User: The target is a DUF952 domain-containing protein from Hymenobacter, with this sequence: MQFYYRITEVKTWLTAQHTGFFASPDLVVTGFIHASPRHQVLTTANLYFPNESELLALEIDPVLLREAGVELELIWRGERQETFAHIFGAIPISAIRRVLELRRNAAGEFSIQTEPSG

The starting design is a 72-residue minibinder: QSFEEGVKAMAQLVEEAYPSFKLKFEVEGDSAKVYIYDENGVLLADALVKRKSILKDLMKLVKKARKAEAAQ

Backbone model:
Amino acid sequence: MQFYYRITEVKTWLTAQHTGFFASPDLVVTGFIHASPRHQVLTTANLYFPNESELLALEIDPVLLREAGVELELIWRGERQETFAHIFGAIPISAIRRVLELRRNAAGEFSIQTEPSG
Amino acid sequence: QSFEEGVKAMAQLVEEAYPSFKLKFEVEGDSAKVYIYDENGVLLADALVKRKSILKDLMKLVKKARKAEAAQ
Repeated sequence: MQFYYRITEVKTWLTAQHTGFFASPDLVVTGFIHASPRHQVLTTANLYFPNESELLALEIDPVLLREAGVELELIWRGERQETFAHIFGAIPISAIRRVLELRRNAAGEFSIQTEPSG
Repeated sequence: QSFEEGVKAMAQLVEEAYPSFKLKFEVEGDSAKVYIYDENGVLLADALVKRKSILKDLMKLVKKARKAEAAQ
């Protein structure tokens, strides 16, 4: 089973916990939320969040997502040499299995923290 | 999570994506009538947004509002 990861800011995740689902402006602009496979999480974070020092990666279970009635499509991205996910709806928090914490190291690159509690 | 809370959250998301838009809505059963106004309070577009197709209906409404805004 392969999971997909939505990189987001801490504040956006706190809002999602309050509302019961994760959504972001790309959803209403393009009709889907972008998500990365596991080994592209850090590359994506470094590429698109140059001014952030702390991020989260929301681990999304495609099975739970589809059970909630939210469609997921896998798209090959030649420029990234990788298959990414497009999620066609808000993501219910029940489909998010865990949250990985991302923080910049001394070299200025994001790394995944092994214990994301508190 | 009620339908009304979902409509409110999606409306706020549209305002975040399109800061010149101001959204109002009126929920009635499994539908909401959603209105999009410009910064000056002029109605750009309105539509019925159904519970089962909130995203689809809202995106269509946003497209309509964007066309109206561009035409002045």

Where does it sit on the target?

Expert: Mainly against the target stretch from A23 to G31, where P25, L27, V28 and V29 offer nonpolar surface. The binder meets it with both helices and a loop residue, while its N-terminus reaches target T19. Every structure and every effect on binding described here comes from computation rather than experiment.

User: In binder helix 1, M10 grazes target L27 and V28, and L13 rests on A23, S24, P25 and V28. Will M10I/L13F let the binder engage the target more strongly?

Expert: No, it is predicted to bind far less strongly, and no reliable bound arrangement emerges. A rigid ring at 13 or a beta-branched side chain at 10 may fit poorly, but their effects cannot be separated.

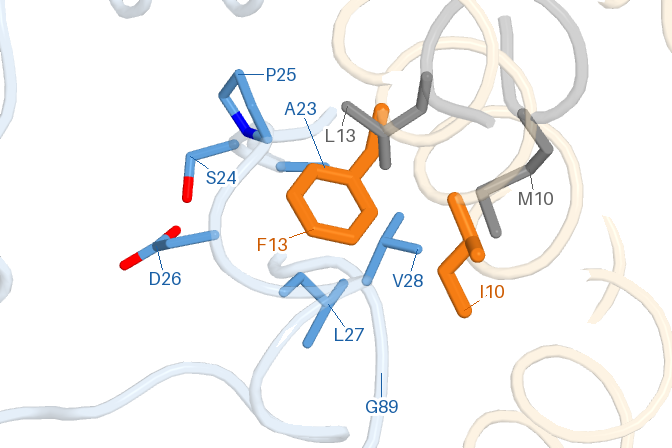
M10I/L13F near target A23 to V28, with old side chains in gray, new ones in orange and target residues in blue. Only one of the repeated predictions is pictured each time, with dashes for its possible hydrogen bonds; the discussion ignores those that don't recur across predictions.

User: Binder V14, in helix 1, lies against target V28. Is V14T expected to keep, gain or lose binding?

Expert: It is expected to gain binding, and this design becomes the parent sequence. Threonine has nearly the shape of valine, with a hydroxyl replacing a methyl, and still lies against V28. That unchanged contact does not explain the gain.

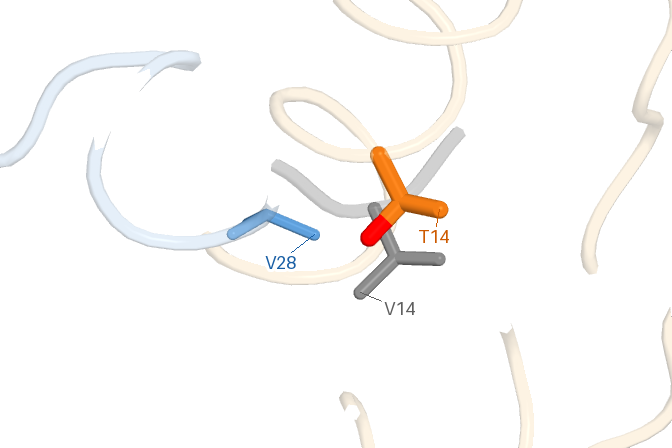
V14T beside target V28.

User: Binder L13 now covers target A23, S24 and P25. Does L13V leave affinity intact?

Expert: Predicted affinity actually increases, by a large margin, so L13V joins the parent sequence. Valine keeps A23 and S24, while binder M10 settles onto target L27 and binder L55 reaches target F88. The shorter side chain probably lets both helices seat more closely.

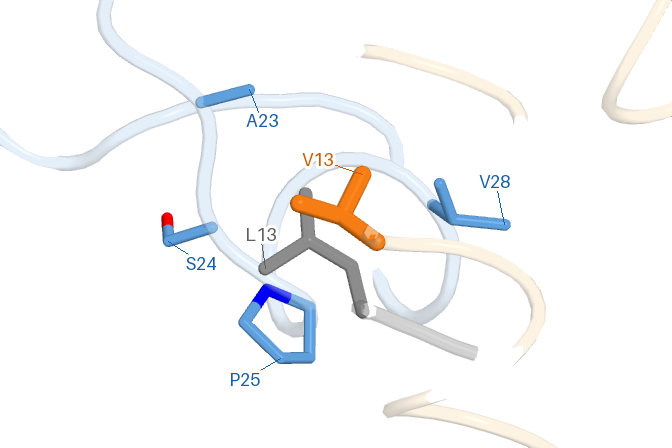
L13V with target A23, S24, P25 and V28.

User: Binder V62, in helix 2, only brushes target V28. Does V62S undermine what the parent sequence already does well?

Expert: Yes, it undermines predicted binding, so valine stays. Serine still brushes V28, but binder Y18 loses its contact with target V29. Valine may help support the nonpolar packing that positions Y18.

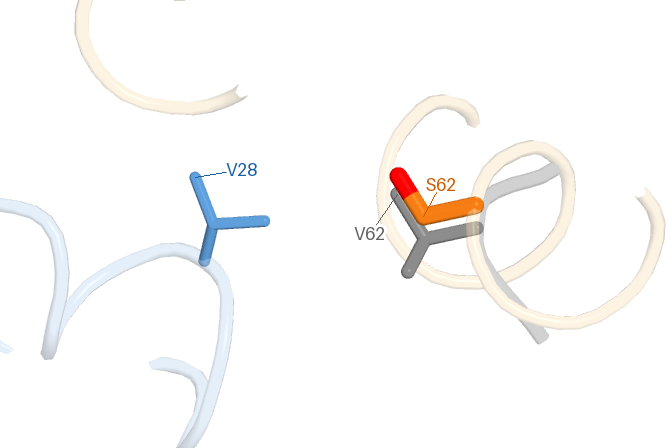
V62S near target V28.

User: Binder L55, in helix 2, nestles against target L27, G31 and F88. If L55N were made, would binding suffer?

Expert: Yes, modelled binding would suffer greatly. Asparagine keeps L27 and hydrogen-bonds to the G31 backbone, and binder V62 now presses on target V28, but the F88 contact disappears. The polar amide seems a poor substitute for leucine in this hydrophobic patch.

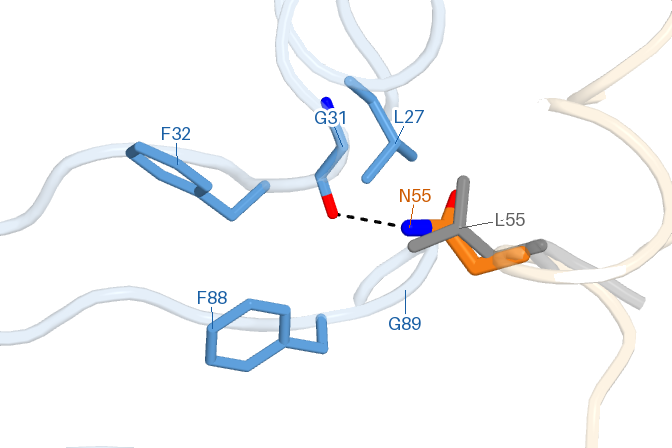
L55N among target L27, G31 and F88.

User: Binder A17, in helix 1, sits on target P25, and L55 meets L27, G31 and F88. Is the interaction likely to be reinforced by A17E/L55F?

Expert: No, it is predicted to be severely weakened, with no dependable placement of the binder. A charge against P25 or a bulky ring at 55 could be responsible, but neither mutation is tested alone.

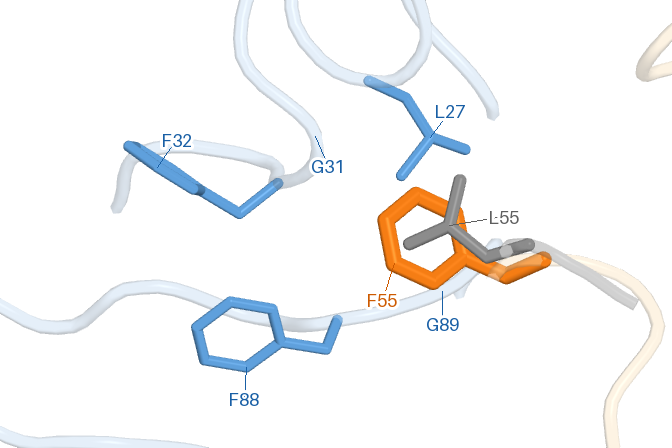
The L55F mutation of A17E/L55F, with target L27, G31 and F88.

User: Binder Y18, in the loop after helix 1, leans on target V29. Will Y18R make the binder engage more strongly?

Expert: No, far less strongly in the prediction, which gives no trustworthy bound structure. The aromatic ring probably offers V29 a broad surface that flexible, charged arginine cannot supply.

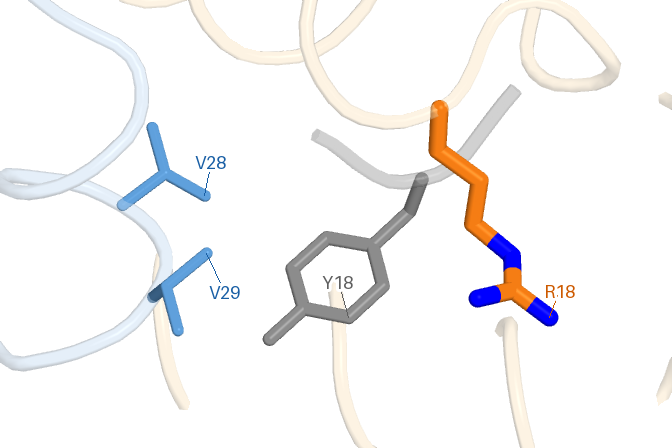
Y18R beside target V28 and V29.

User: Binder Q1 has no consistent target contact in the parent sequence. Should Q1R keep, gain or lose binding?

Expert: It is expected to keep about the same binding, and is not adopted. Arginine lies along target G20 and F21, but contacts from a mobile chain end may be worth little.

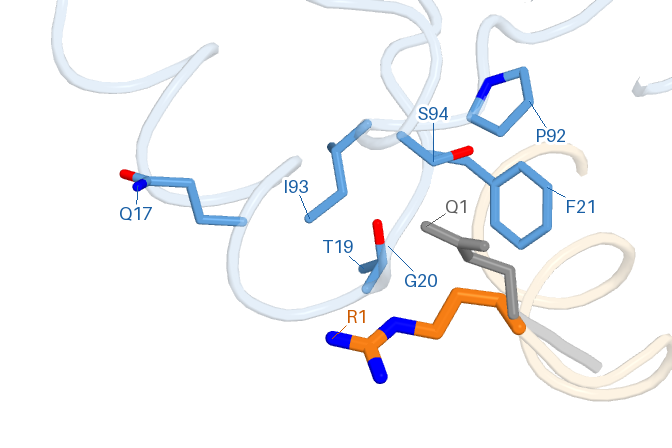
Q1R near target T19, G20 and F21.

User: Binder E16, in helix 1, skims target P25, while L55 occupies the L27, G31 and F88 patch. Does E16M/L55W leave affinity intact?

Expert: No, computed affinity drops, and the binder sits differently. M16 has no lasting contact, while W55 meets target T12, T15 and P25 and hydrogen-bonds to the A23 backbone. Tryptophan may be too large for the original patch, though E16M could also contribute.

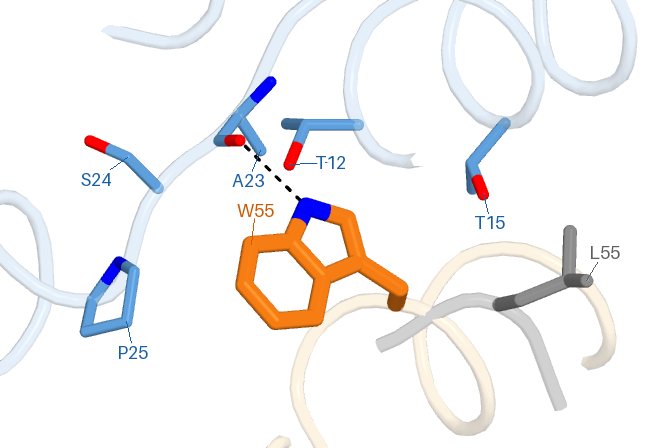
L55W with target T12, T15, A23 and P25, the old binder overlaid on the new pose.

User: Binder S2 and G6, early in helix 1, hardly reach target F21. Does S2R/G6L undermine what the parent sequence does well?

Expert: No, it builds on it, with better predicted binding, and both mutations are carried forward. R2 remains marginal, whereas L6 packs against F21. Leucine suits an aromatic surface and favors a helix more than glycine does, although this design does not isolate either mutation.

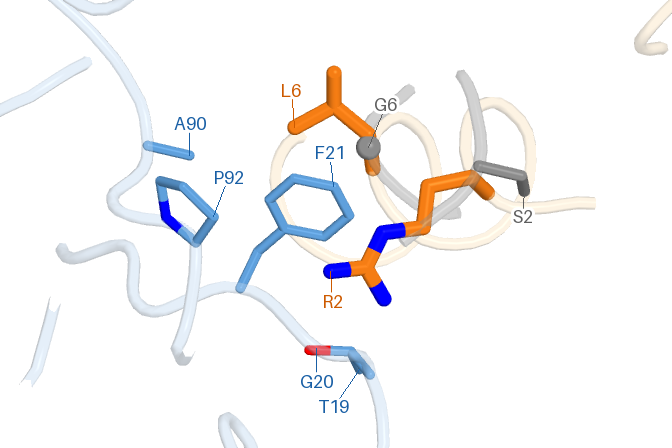
S2R/G6L around target T19, G20, F21 and A90.

User: In this parent sequence, binder V13 contacts target A23, S24 and P25. Would binding suffer with V13M?

Expert: Yes, it is predicted to suffer. Methionine touches the same residues, so the contacts alone do not say why. Since leucine also does worse than valine here, longer side chains may hold the helix away from the target.

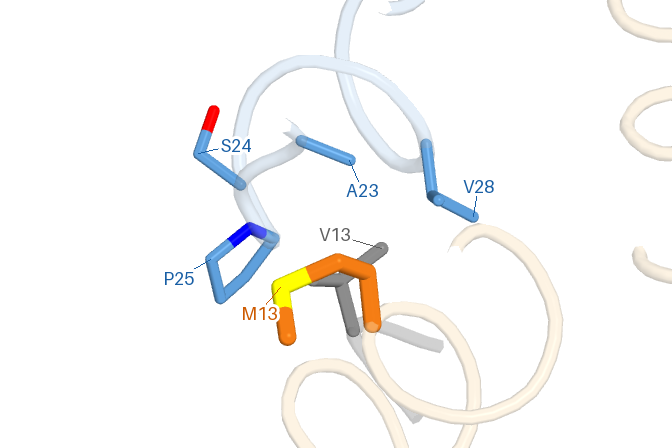
V13M against target A23, S24 and P25.

User: Binder L6 rests on target F21. Is L6Y likely to reinforce the interaction?

Expert: No, the modelled interaction weakens. Tyrosine keeps F21, reaches target A90 and hydrogen-bonds to its backbone. Accommodating the larger ring and stripping water from its hydroxyl may cost more than those contacts return.

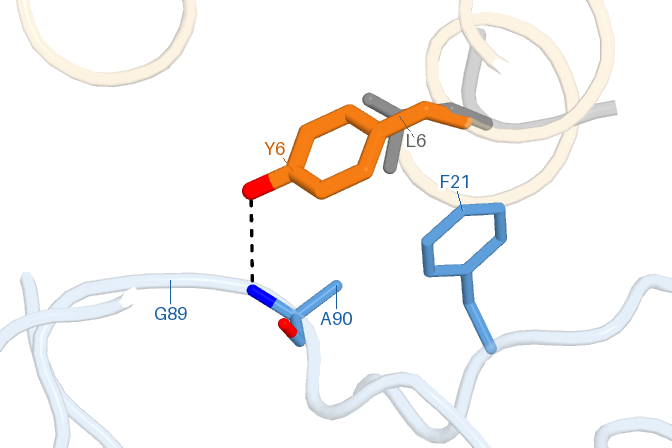
L6Y with target F21, G89 and A90.

User: Binder M10 lies against target L27. Will M10L let the binder engage more strongly?

Expert: No, about as strongly by prediction, so methionine stays. Leucine only grazes target A23, L27, V28 and A90, and binder L55 loses target F88. A similarly sized nonpolar side chain seems adequate, perhaps because its light contacts offset those losses.

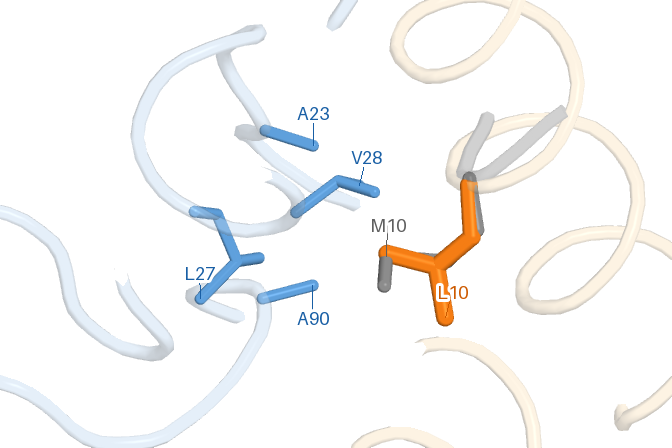
M10L among target A23, L27, V28 and A90.

User: Binder E5, in helix 1, makes glancing contact with target T19 and F21. Is E5N expected to keep, gain or lose binding?

Expert: It is expected to keep it, and the parent sequence is unchanged. Asparagine makes the same faint contacts, suggesting that the negative charge matters little at this edge.

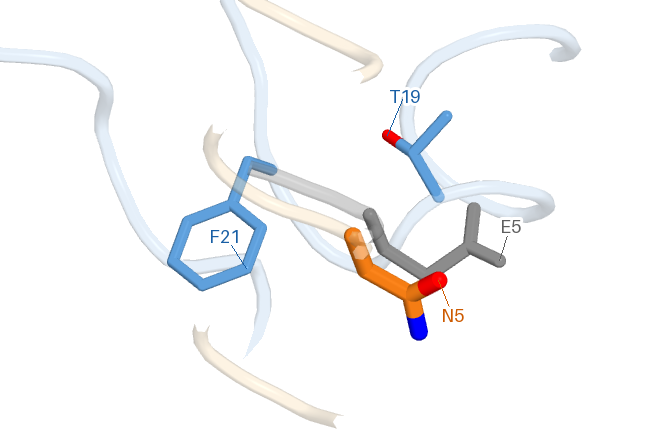
E5N near target T19 and F21.

User: Binder L48, in strand 3, has no persistent contact with the target. Does L48D leave affinity intact?

Expert: Yes, predicted affinity is intact, though the mutation is not retained. Aspartate also stays off the interface, which probably explains the tolerance. That does not establish whether the binder's fold is equally stable.

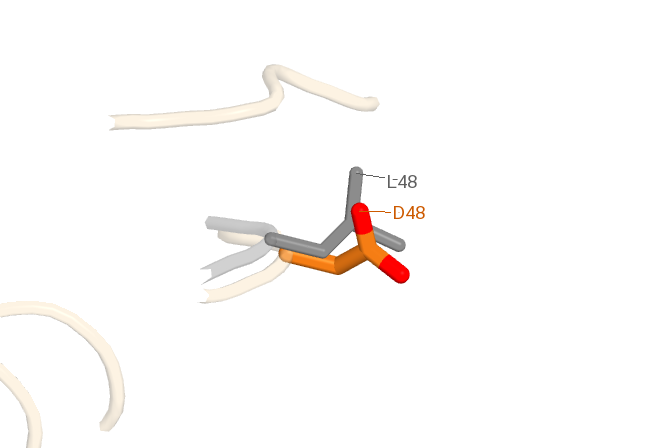
L48D, with no target residue close enough to be drawn.

User: Binder Q12, in helix 1, just reaches target T15, and loop residue K52 has no regular target partner. Does Q12L/K52R undermine the parent sequence?

Expert: No, it keeps pace in computed binding, without replacing it. L12 brushes target T15 and T19, and R52 stays clear. Both seem too peripheral to matter much.

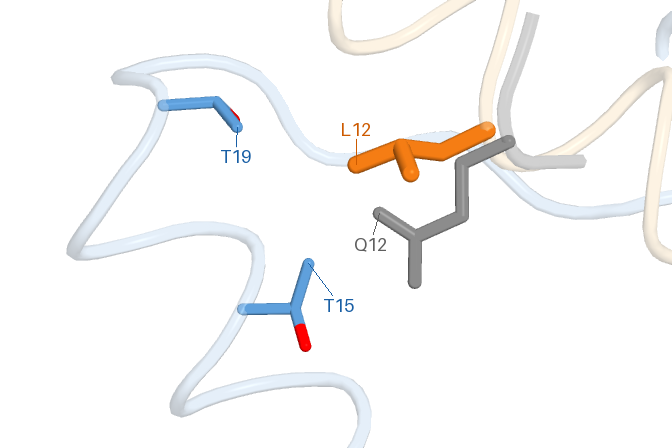
The Q12L mutation of Q12L/K52R, near target T15 and T19.

User: If Q12L alone were made, at that light contact with target T15, would binding suffer?

Expert: No, it is predicted to hold steady, and glutamine stays. Leucine also only skims T15, so its nonpolar surface probably remains mostly unburied.

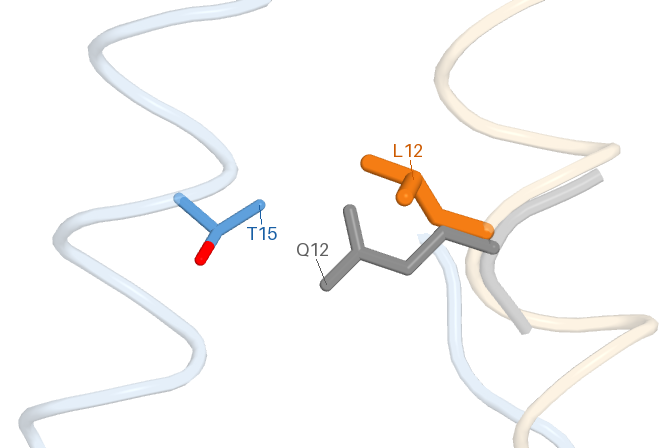
Q12L beside target T15.

User: Binder R2 scarcely touches target F21. Is R2K likely to reinforce the interaction?

Expert: No, the modelled interaction is left much as it is, and arginine remains. Lysine preserves the positive charge and the faint F21 contact, so arginine's particular head group appears unnecessary.

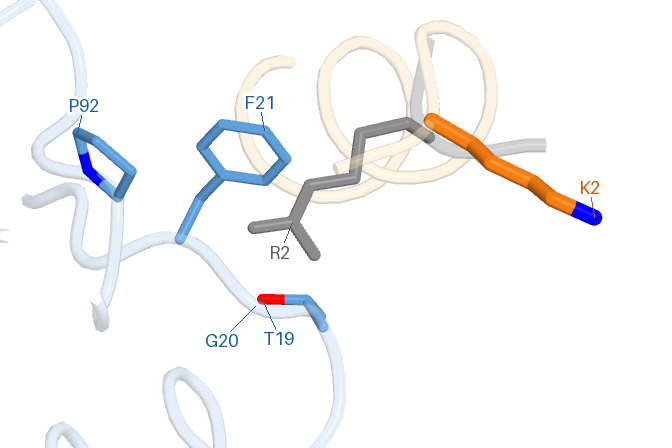
R2K near target T19, G20, F21 and P92.

User: At the same marginal contact with target F21, will R2P let the binder engage more strongly?

Expert: No, it is expected to bind about as strongly, and is not kept. Proline grazes F21 too, and is often tolerated at the start of a helix. Positive charge seems dispensable here, which indirectly points to G6L as the likelier contributor in S2R/G6L.

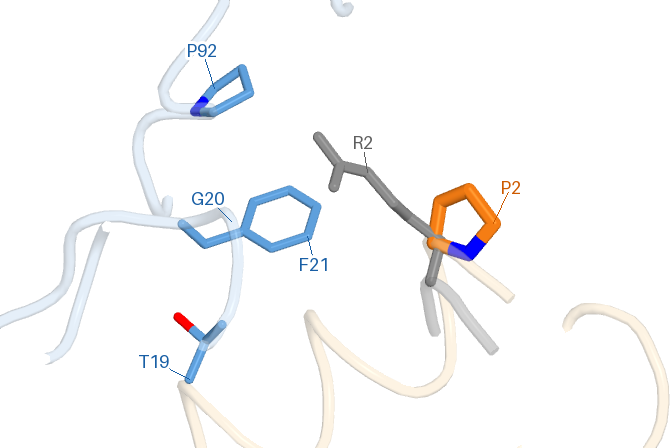
R2P near target T19, G20, F21 and P92.

User: Which design is best overall?

Expert: The one carrying S2R/G6L/L13V/V14T. Its predicted binding is far better than that of the starting design, and its interface is modelled with confidence. Its sequence is: QRFEELVKAMAQVTEEAYPSFKLKFEVEGDSAKVYIYDENGVLLADALVKRKSILKDLMKLVKKARKAEAAQ

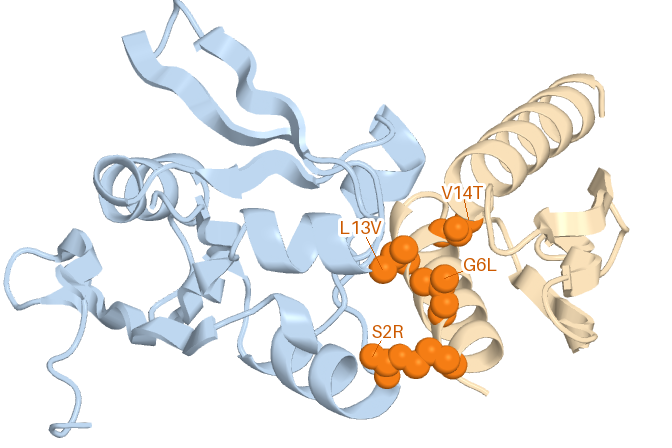
The whole final complex, with the target in pale blue, the binder in pale orange and side chains that differ from the start as orange spheres.

User: What does this target want from a binder?

Expert: The predictions favor a closely fitted, mostly nonpolar face. Along binder helix 1, that means leucine at 6 against target F21, methionine or leucine at 10 near L27, and compact valine at 13 over A23, S24 and P25. Threonine is preferred to valine at 14, for unclear reasons. Binder E16 and A17 also cover target P25, although neither is varied alone, and aromatic Y18 covers target V29.

In helix 2, they favor leucine at 55 against target L27, G31 and F88, and valine over serine at 62, perhaps for support. Binder M59 also meets target G31, but its alternatives are unexplored. The mutations at peripheral binder positions 1, 5, 12, 48 and 52, and the replacements for R2, make little predicted difference.

The predictions argue against longer side chains at 13, tyrosine at 6, arginine at 18 and asparagine at 55. Large aromatics at 55 also look risky, though that evidence comes only from paired mutations. An added backbone hydrogen bond from position 6 or 55 accompanies weaker predicted binding, so side-chain size and hydrophobic fit appear to be the better guides at this site.